# Nanobody swaps against Caldisphaera chorismate mutase

The target is chorismate mutase from Caldisphaera.

Target sequence: MENSLEEIEKLRENIDEIDFQIIDLLNKRISICKEIGKVKFSKKIKVIDLKREKEVLDKAGNYRKIFENIIELCRKEQTDNMEKV

Starting nanobody, numbered sequentially rather than by an antibody scheme: QVQLVESGGGLVQAGGSLRLSCAASGRTDSIKMMGWFRQAPGKEREFVAAILSRLGGTYYADSVKGRFTISRDNAKNTVYLQMNSLKPEDTAVYYCAAMLKYSYPFYEPGLYDYWGQGTQVTVSS

Structure prediction before any mutation:
């Protein structure tokens, strides 16, 4: 049997691998968010879409606060890219 | 130090299958991700597939998804690429690569620390 500190360390290594996958998915989500922003700019559609945001948050369950931050990041990326283009 | 040796390449007719192996040796406990890349003559090295070392999450390039399967045998420190339904466009030198630090984006060859010498795969029409 491994001692308690070794057991915790191995579980943290598993968490590190899960965190890599989470970060990769966030990067992919932000990339799609930027593509949406390009379409909104070209078609003169406003960045904020409260109906869509509610749909995302309603599905988030216990992770609602995390998804609020993700949505805010998406808004920022869309707004920043429009100003640069 | 990590050393990677590919094997299993060869000549196969279109529609056929090949299985590539990548044996890792040395400080293999430091490897976070193993990947396969390929390079056809006159083209840039491109991502094919990757597998995470601990929990086995997998990634595939869109061009191979559904036809190729990456897997591993941790006891042998070996990663496999099963290539089915091969096409002439799959003809390339296939390279095994190892990433020692989680890096983004994982499909960039410059983020991999160690590389094998490559194995030729030729798919005839």
């Amino acid at each position: 049997m491994e001692n308690s500190l070794e057991e915790i360390e191995k579980l943290r290594e598993n968490i590190d691998e899960i965190d890599f996958q989470i970060i990769d998915l966030l990067n992919k989500r932000i990339s799609i968010c930027k593509e949406i922003g390009k379409v909104k700019f070209s078609k003169k559609i406003k960045v904020i879409d409260l109906k869509r945001e509610k749909e995302v948050l309603d599905k988030a369950g216990n992770y609602r606060k995390i998804f609020e931050n993700i949505i805010e990041l998406c808004r920022k990326e869309q707004t920043d890219n429009m100003e640069k283009v | 130090q990590v050393q990677l040796v590919e094997s299993g390449g060869g000549l196969v007719q279109a529609g056929g299958s090949l299985r590539l192996s990548c044996a890792a040796s040395g400080r293999t406990d430091s490897i976070k991700m193993m990947g396969w890349f390929r390079q056809a003559p006159g083209k840039e090295r491109e991502f094919v597939a990757a597998i995470l070392s601990r929990l086995g999450g997998t990634y595939y390039a869109d061009s191979v998804k559904g036809r190729f399967t990456i897997s591993r045998d941790n006891a042998k420190n070996t990663v496999y690429l099963q290539m089915n339904s091969l096409k002439p466009e799959d003809t390339a030198v296939y390279y095994c690569a190892a990433m020692l630090k989680y890096s983004y984006p994982f499909y960039e060859p410059g983020l991999y620390d160690y590389w094998g010498q490559g194995t030729q795969v030729t798919v005839s029409s």

All structures and binding outcomes here are computed predictions, not laboratory measurements.

## G56Y and F106P

Q: The binder's G56, in CDR2, hydrogen-bonds through its backbone to target E17, while F106, in CDR3, rests against target F20. What do tyrosine and proline do here?

A: Predicted affinity decreases, and the candidate cannot be placed reliably. Tyrosine may crowd the loop, or proline may distort CDR3.

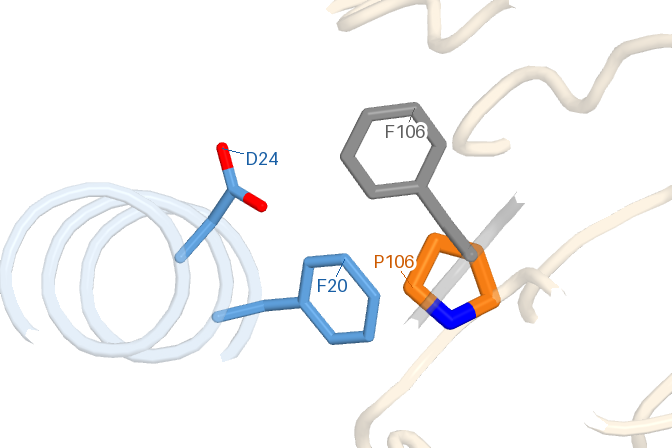
F106P near target F20 and D24, with the old side chain gray, the new one orange and target residues blue. Dashes in these pictures mark polar contacts in a single prediction; a bond that most other predictions lack is treated as absent in the text.

## R54Y and L55F

Q: In CDR2, R54 forms a salt bridge with target E13 and hydrogen-bonds to N14, E17 and the K10 backbone. Its neighbor L55 contacts target N14, E17 and I18. Can aromatics replace them?

A: Predicted affinity falls sharply, with no dependable binding mode. The rings may be too bulky this close to the target helix.

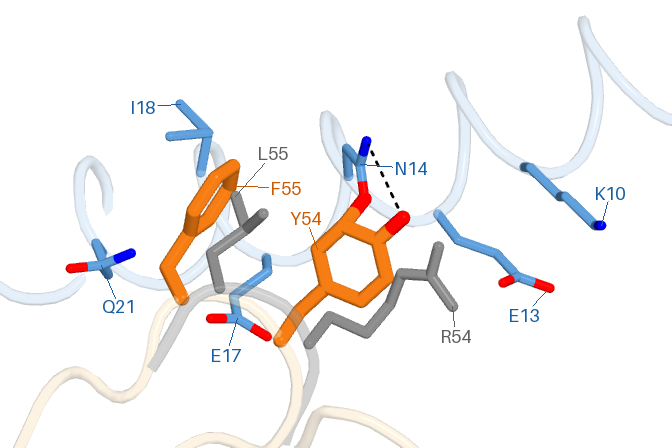
R54Y and L55F beside target E13, N14, E17 and I18.

## R54Y, G57A and Y104S

Q: R54 pairs with target E13, G57 in CDR2 grazes target E17 and Q21, and Y104 in CDR3 covers target F20 and I23. How does swapping them together fare?

A: The candidate underperforms in silico, and its placement is uncertain. Serine's smaller nonpolar surface is one possible cause.

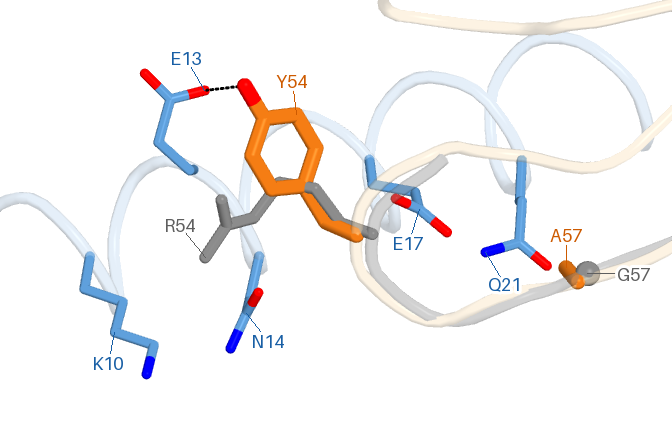
R54Y and G57A near target E13, N14, E17 and Q21.

## Y59F and L111G

Q: Y59 in CDR2 lies against target F20, whereas L111 in CDR3 has no lasting target contact. What follows from trimming both?

A: Predicted affinity increases, making this candidate the current lead. F59 meets target Q21 and D24, while G111 has no lasting contact either. Losing the hydroxyl may let the ring settle better, or glycine may relax CDR3, so neither swap earns sole credit.

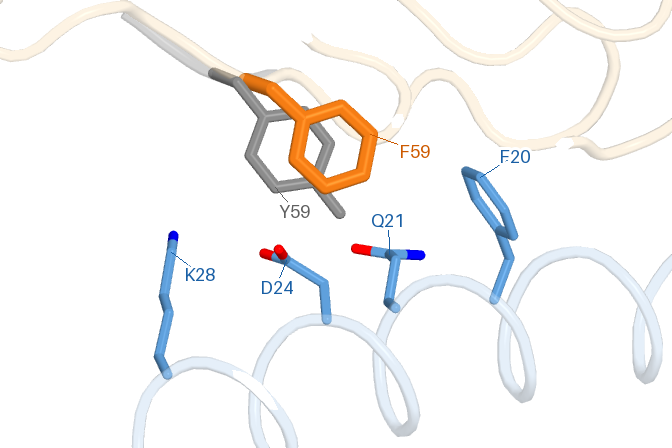
Y59F with target F20, Q21, D24 and K28.

## Y102I, S103N and Y104R

Q: In the current lead's CDR3, Y102 contacts target D16, E17 and F20, and S103 brushes F20. Y104 spans target F20, I23, D24 and N27, hydrogen-bonding to D24. Do nonaromatic replacements suit this stretch?

A: Predicted affinity is much lower, and no trustworthy pose emerges. Removing both rings probably strips cover from target F20.

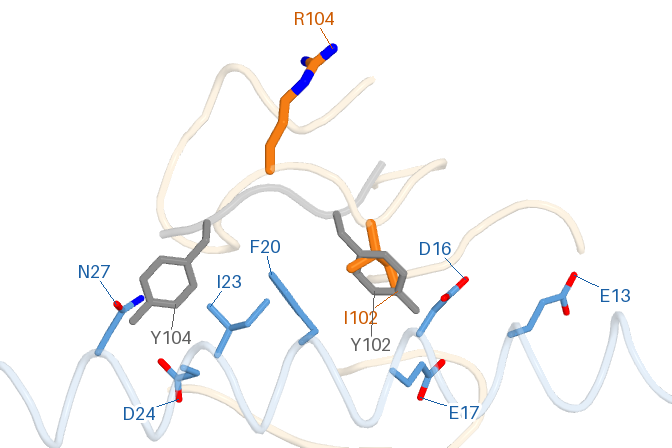
Y102I and Y104R near target D16, F20, I23 and D24.

## S53F, R54I and F106P

Q: S53 in CDR2 makes a backbone hydrogen bond to target E17, R54 pairs with target E13, and F106 touches target F20 and D24. What happens with nonpolar replacements?

A: The candidate underperforms the current lead in silico. F53 only skims E17, and I54 keeps N14 and E17 but loses K10 and E13. P106 retains its partners, yet binder Y104 loses packing against F20, D24 and N27, suggesting that CDR3 shifts.

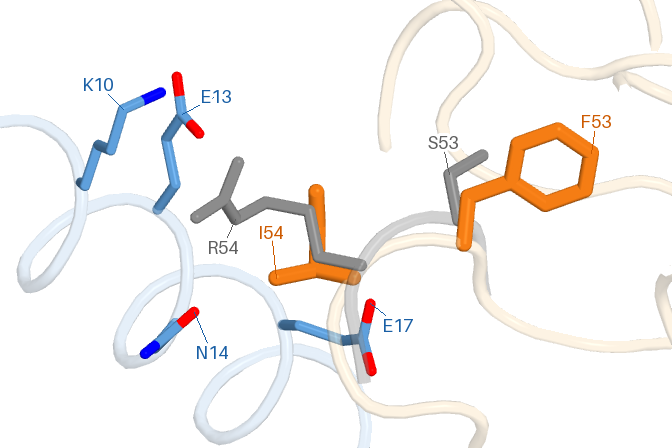
R54I and S53F beside target K10, E13, N14 and E17.

## G57T, S103Y and Y104K

Q: G57 lightly meets target Q21, S103 brushes target F20, and Y104 stretches from F20 to N27. What do threonine, tyrosine and lysine bring?

A: Predicted affinity is lower. T57 gains a hydrogen bond to Q21, but Y103 finds no stable partner and K104 merely grazes F20. Binder F59 and Y102 also lose contacts. Lysine probably cannot replace the ring's broad surface.

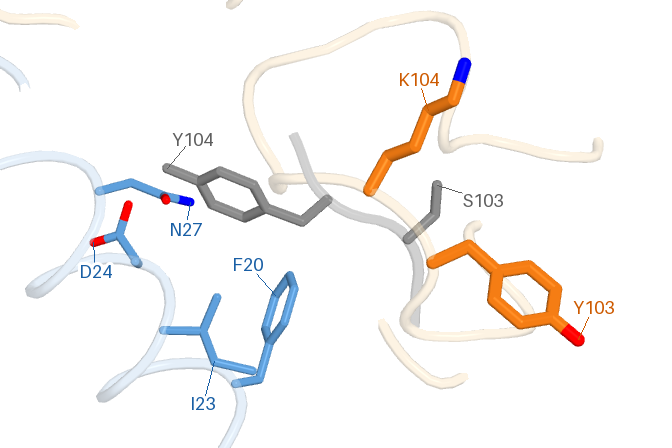
Y104K and S103Y near target F20, I23, D24 and N27.

## S53K and Y102I

Q: S53 bonds through its backbone to target E17, and Y102 lies across target D16, E17 and F20. How do lysine and isoleucine compare?

A: Predicted affinity decreases. K53 keeps the backbone bond but gains no salt bridge, I102 loses D16, and binder L55 loses packing against E17. Lysine's bulk or isoleucine's branching may fit poorly.

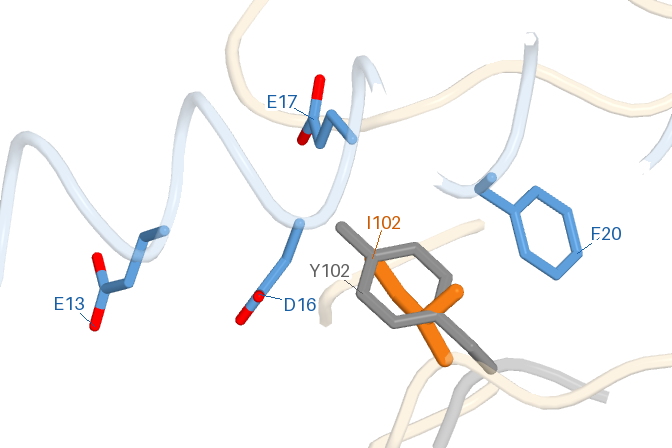
Y102I with target D16, E17 and F20.

## R54S

Q: R54 reaches target K10, E13, N14 and E17. What changes with a small serine?

A: Predicted affinity is about the same, so the current lead stays. S54 gives up K10 and the E13 salt bridge but keeps hydrogen bonds to N14 and E17. The salt bridge seems dispensable, perhaps because water competes for these charges.

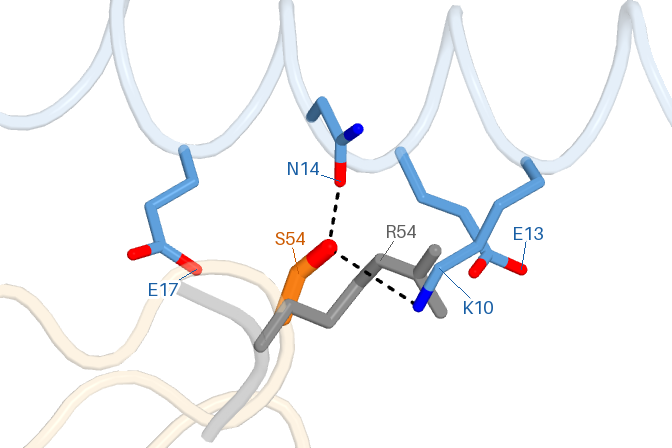
R54S beside target K10, E13, N14 and E17.

## Y102M

Q: Y102 contacts target D16, E17 and F20. How does flexible methionine fare?

A: The candidate roughly matches the current lead in silico and is not kept. M102 touches only F20, which binder F59 now also reaches. Nonpolar contact with F20 may be this position's main job.

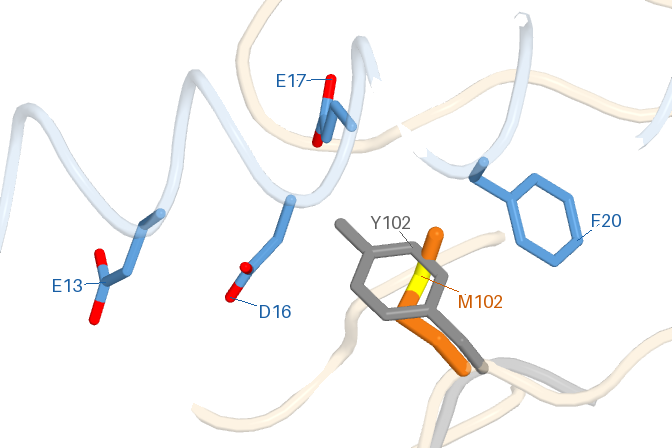
Y102M with target D16, E17 and F20.

## L55P and F59H

Q: L55 nestles against target N14, E17 and I18, with a backbone bond to E17, while F59 meets target Q21 and D24. What do proline and histidine do?

A: Predicted affinity drops steeply, leaving no reliable pose. Proline lacks a backbone NH and may disrupt the bonding to E17, though the more polar histidine could also contribute.

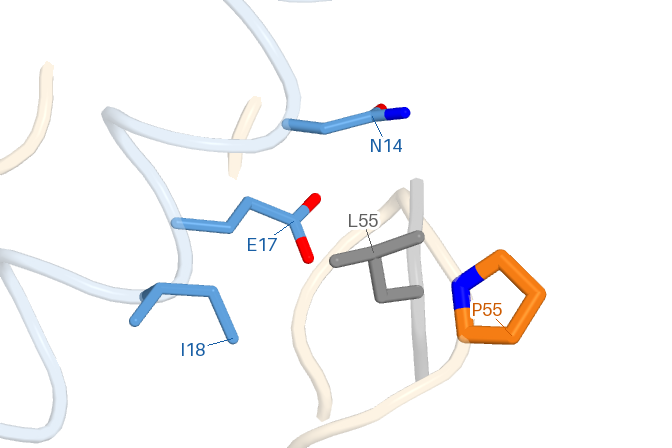
L55P, overlaid on the earlier design's pose, near target N14, E17 and I18.

## L52Y, S53L and F59Y

Q: In CDR2, L52 contacts target E17 and Q21, S53 bonds to E17, and F59 touches Q21 and D24. What if each grows?

A: The candidate underperforms badly in silico, and its position is unresolved. Bulk at 52 and 53 may push the loop off the helix.

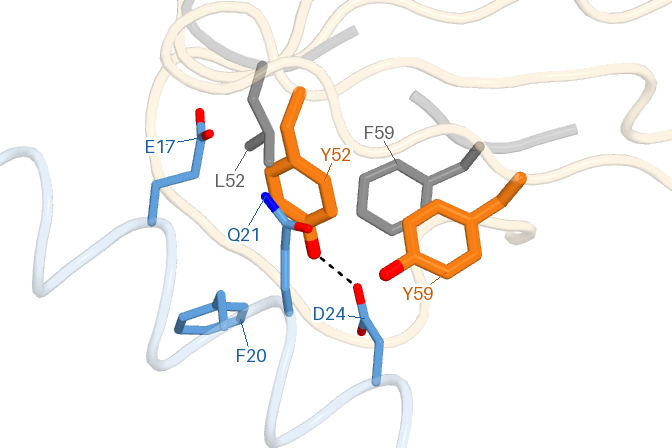
L52Y and F59Y near target E17, F20, Q21 and D24.

## R54F and F59N

Q: R54 makes polar contacts from target K10 to E17, and F59 leans on target Q21 and D24. Can ring and polar group trade places?

A: Predicted affinity is far lower, without a credible pose. Since serine is tolerated at 54, an ill-fitting ring there or the missing ring at 59 is a likelier cause than the lost charge.

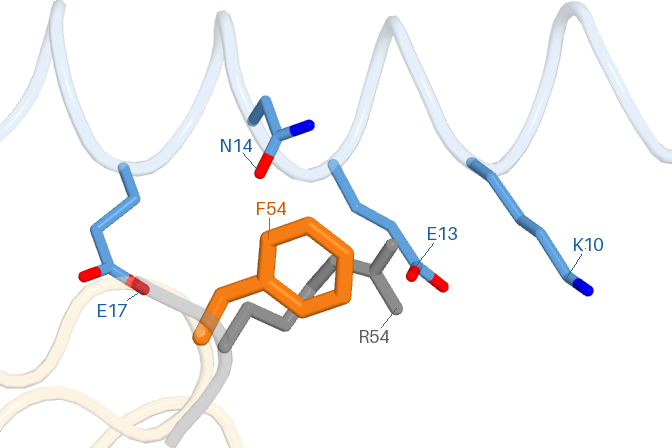
R54F beside target K10, E13, N14 and E17.

## L52Y and R54T

Q: L52 sits against target E17 and Q21, and R54 pairs with target E13. How do tyrosine and threonine fare?

A: Predicted affinity decreases greatly, and no pose is well supported. Suspicion falls on Y52, shared with an earlier steep drop, although threonine's branching may matter too.

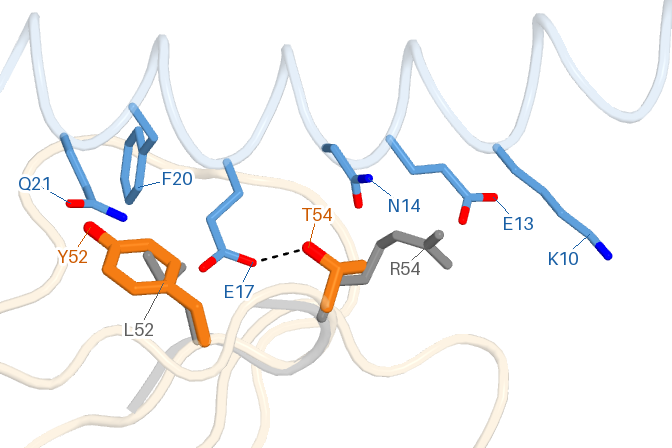
R54T and L52Y near target E13, N14, E17 and Q21.

## F106Y

Q: F106 contacts target F20 and D24. What does adding a hydroxyl do?

A: The candidate outperforms in silico and becomes the current lead. Y106 keeps both partners, and binder F59 gains contact with F20. Tyrosine plausibly suits this border between a nonpolar ring and an acid, although no new hydrogen bond appears here.

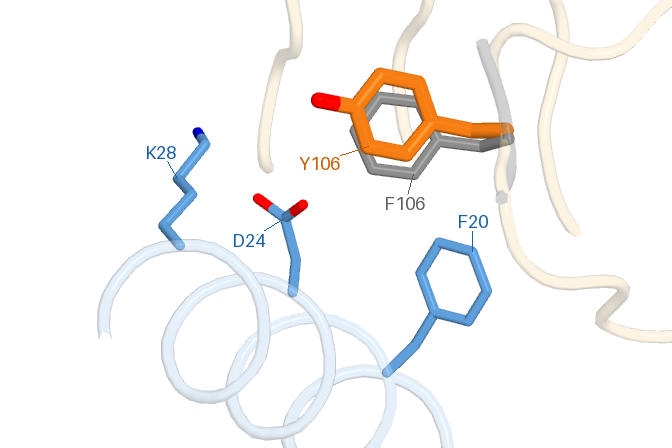
F106Y with target F20, D24 and K28.

## L52F, L55S and S103K

Q: L52 touches target E17 and Q21, L55 covers target N14, E17 and I18, and S103 brushes target F20. What does this combination yield?

A: Predicted affinity is much lower, despite added contacts. F52 reaches F20, S55 adds a hydrogen bond to E17, binder Y106 bonds to D24, and K103 stays peripheral. However, S55 abandons N14 and I18, and binder S53 loses its E17 bond. Lost leucine packing may outweigh the gains.

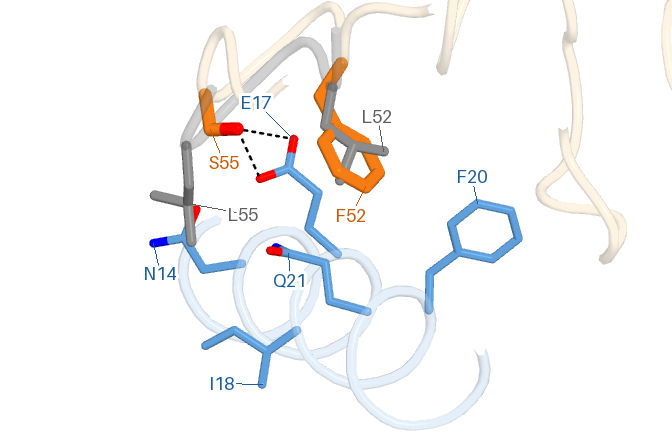
L52F and L55S near target N14, E17, I18, F20 and Q21.

## M33L, Y102F and S103T

Q: M33 in CDR1 rests on target F20, Y102 contacts target D16, E17 and F20, and S103 brushes F20. How do these conservative swaps fare?

A: Predicted affinity increases, and the candidate becomes the current lead. F102 keeps the same partners, while L33 and T103 only skim F20. Binder Y106 gains a hydrogen bond to D24, and F59 gains contact with Q21. These gains may offset L55's lost packing against E17 and framework K65's approach to the like-charged target K28. No swap is isolated.

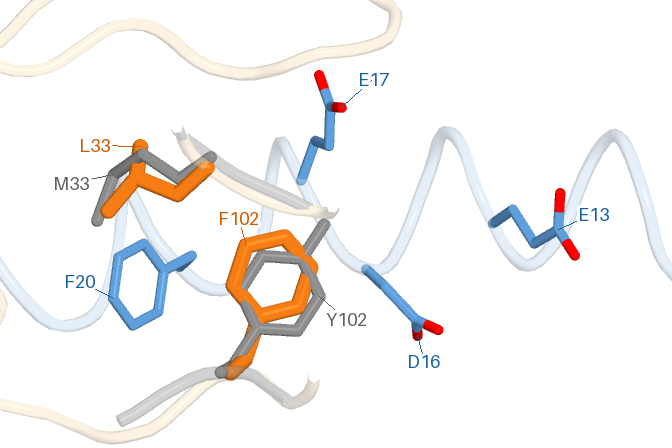
Y102F and M33L near target D16, E17 and F20.

## What this target wants

The best design carries M33L, Y59F, Y102F, S103T, F106Y and L111G. Its predicted affinity is far higher than the start's, with moderate confidence in the modelled interface.

Final sequence: QVQLVESGGGLVQAGGSLRLSCAASGRTDSIKLMGWFRQAPGKEREFVAAILSRLGGTFYADSVKGRFTISRDNAKNTVYLQMNSLKPEDTAVYYCAAMLKFTYPYYEPGGYDYWGQGTQVTVSS

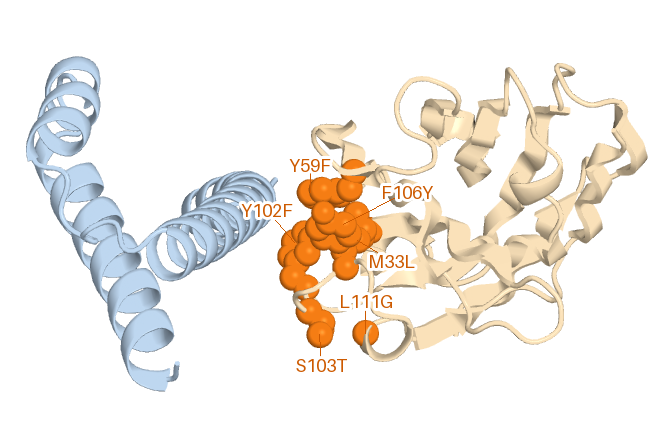
The final complex, with the target pale blue, the binder pale orange and changed side chains as orange spheres.

The predictions favor surrounding target F20 with rings at binder positions 59, 102, 104 and 106. Phenylalanine suits 59 and 102, though methionine is tolerated at 102. Tyrosine suits 104 and 106, where it can also hydrogen-bond to target D24.

In CDR2, they favor preserving the backbone bonds from positions 53 to 55 to target E17, with a small residue at 53, leucine at 52 near target Q21, and leucine at 55 against target I18. Position 54 accepts arginine or serine, both hydrogen-bonding to target N14.

The predictions disfavor candidates with aromatics at 52 through 56, proline at 55 or 106, small polar residues at 55 or 59, or no ring at 104. These warnings come from combined swaps, so individual blame remains uncertain.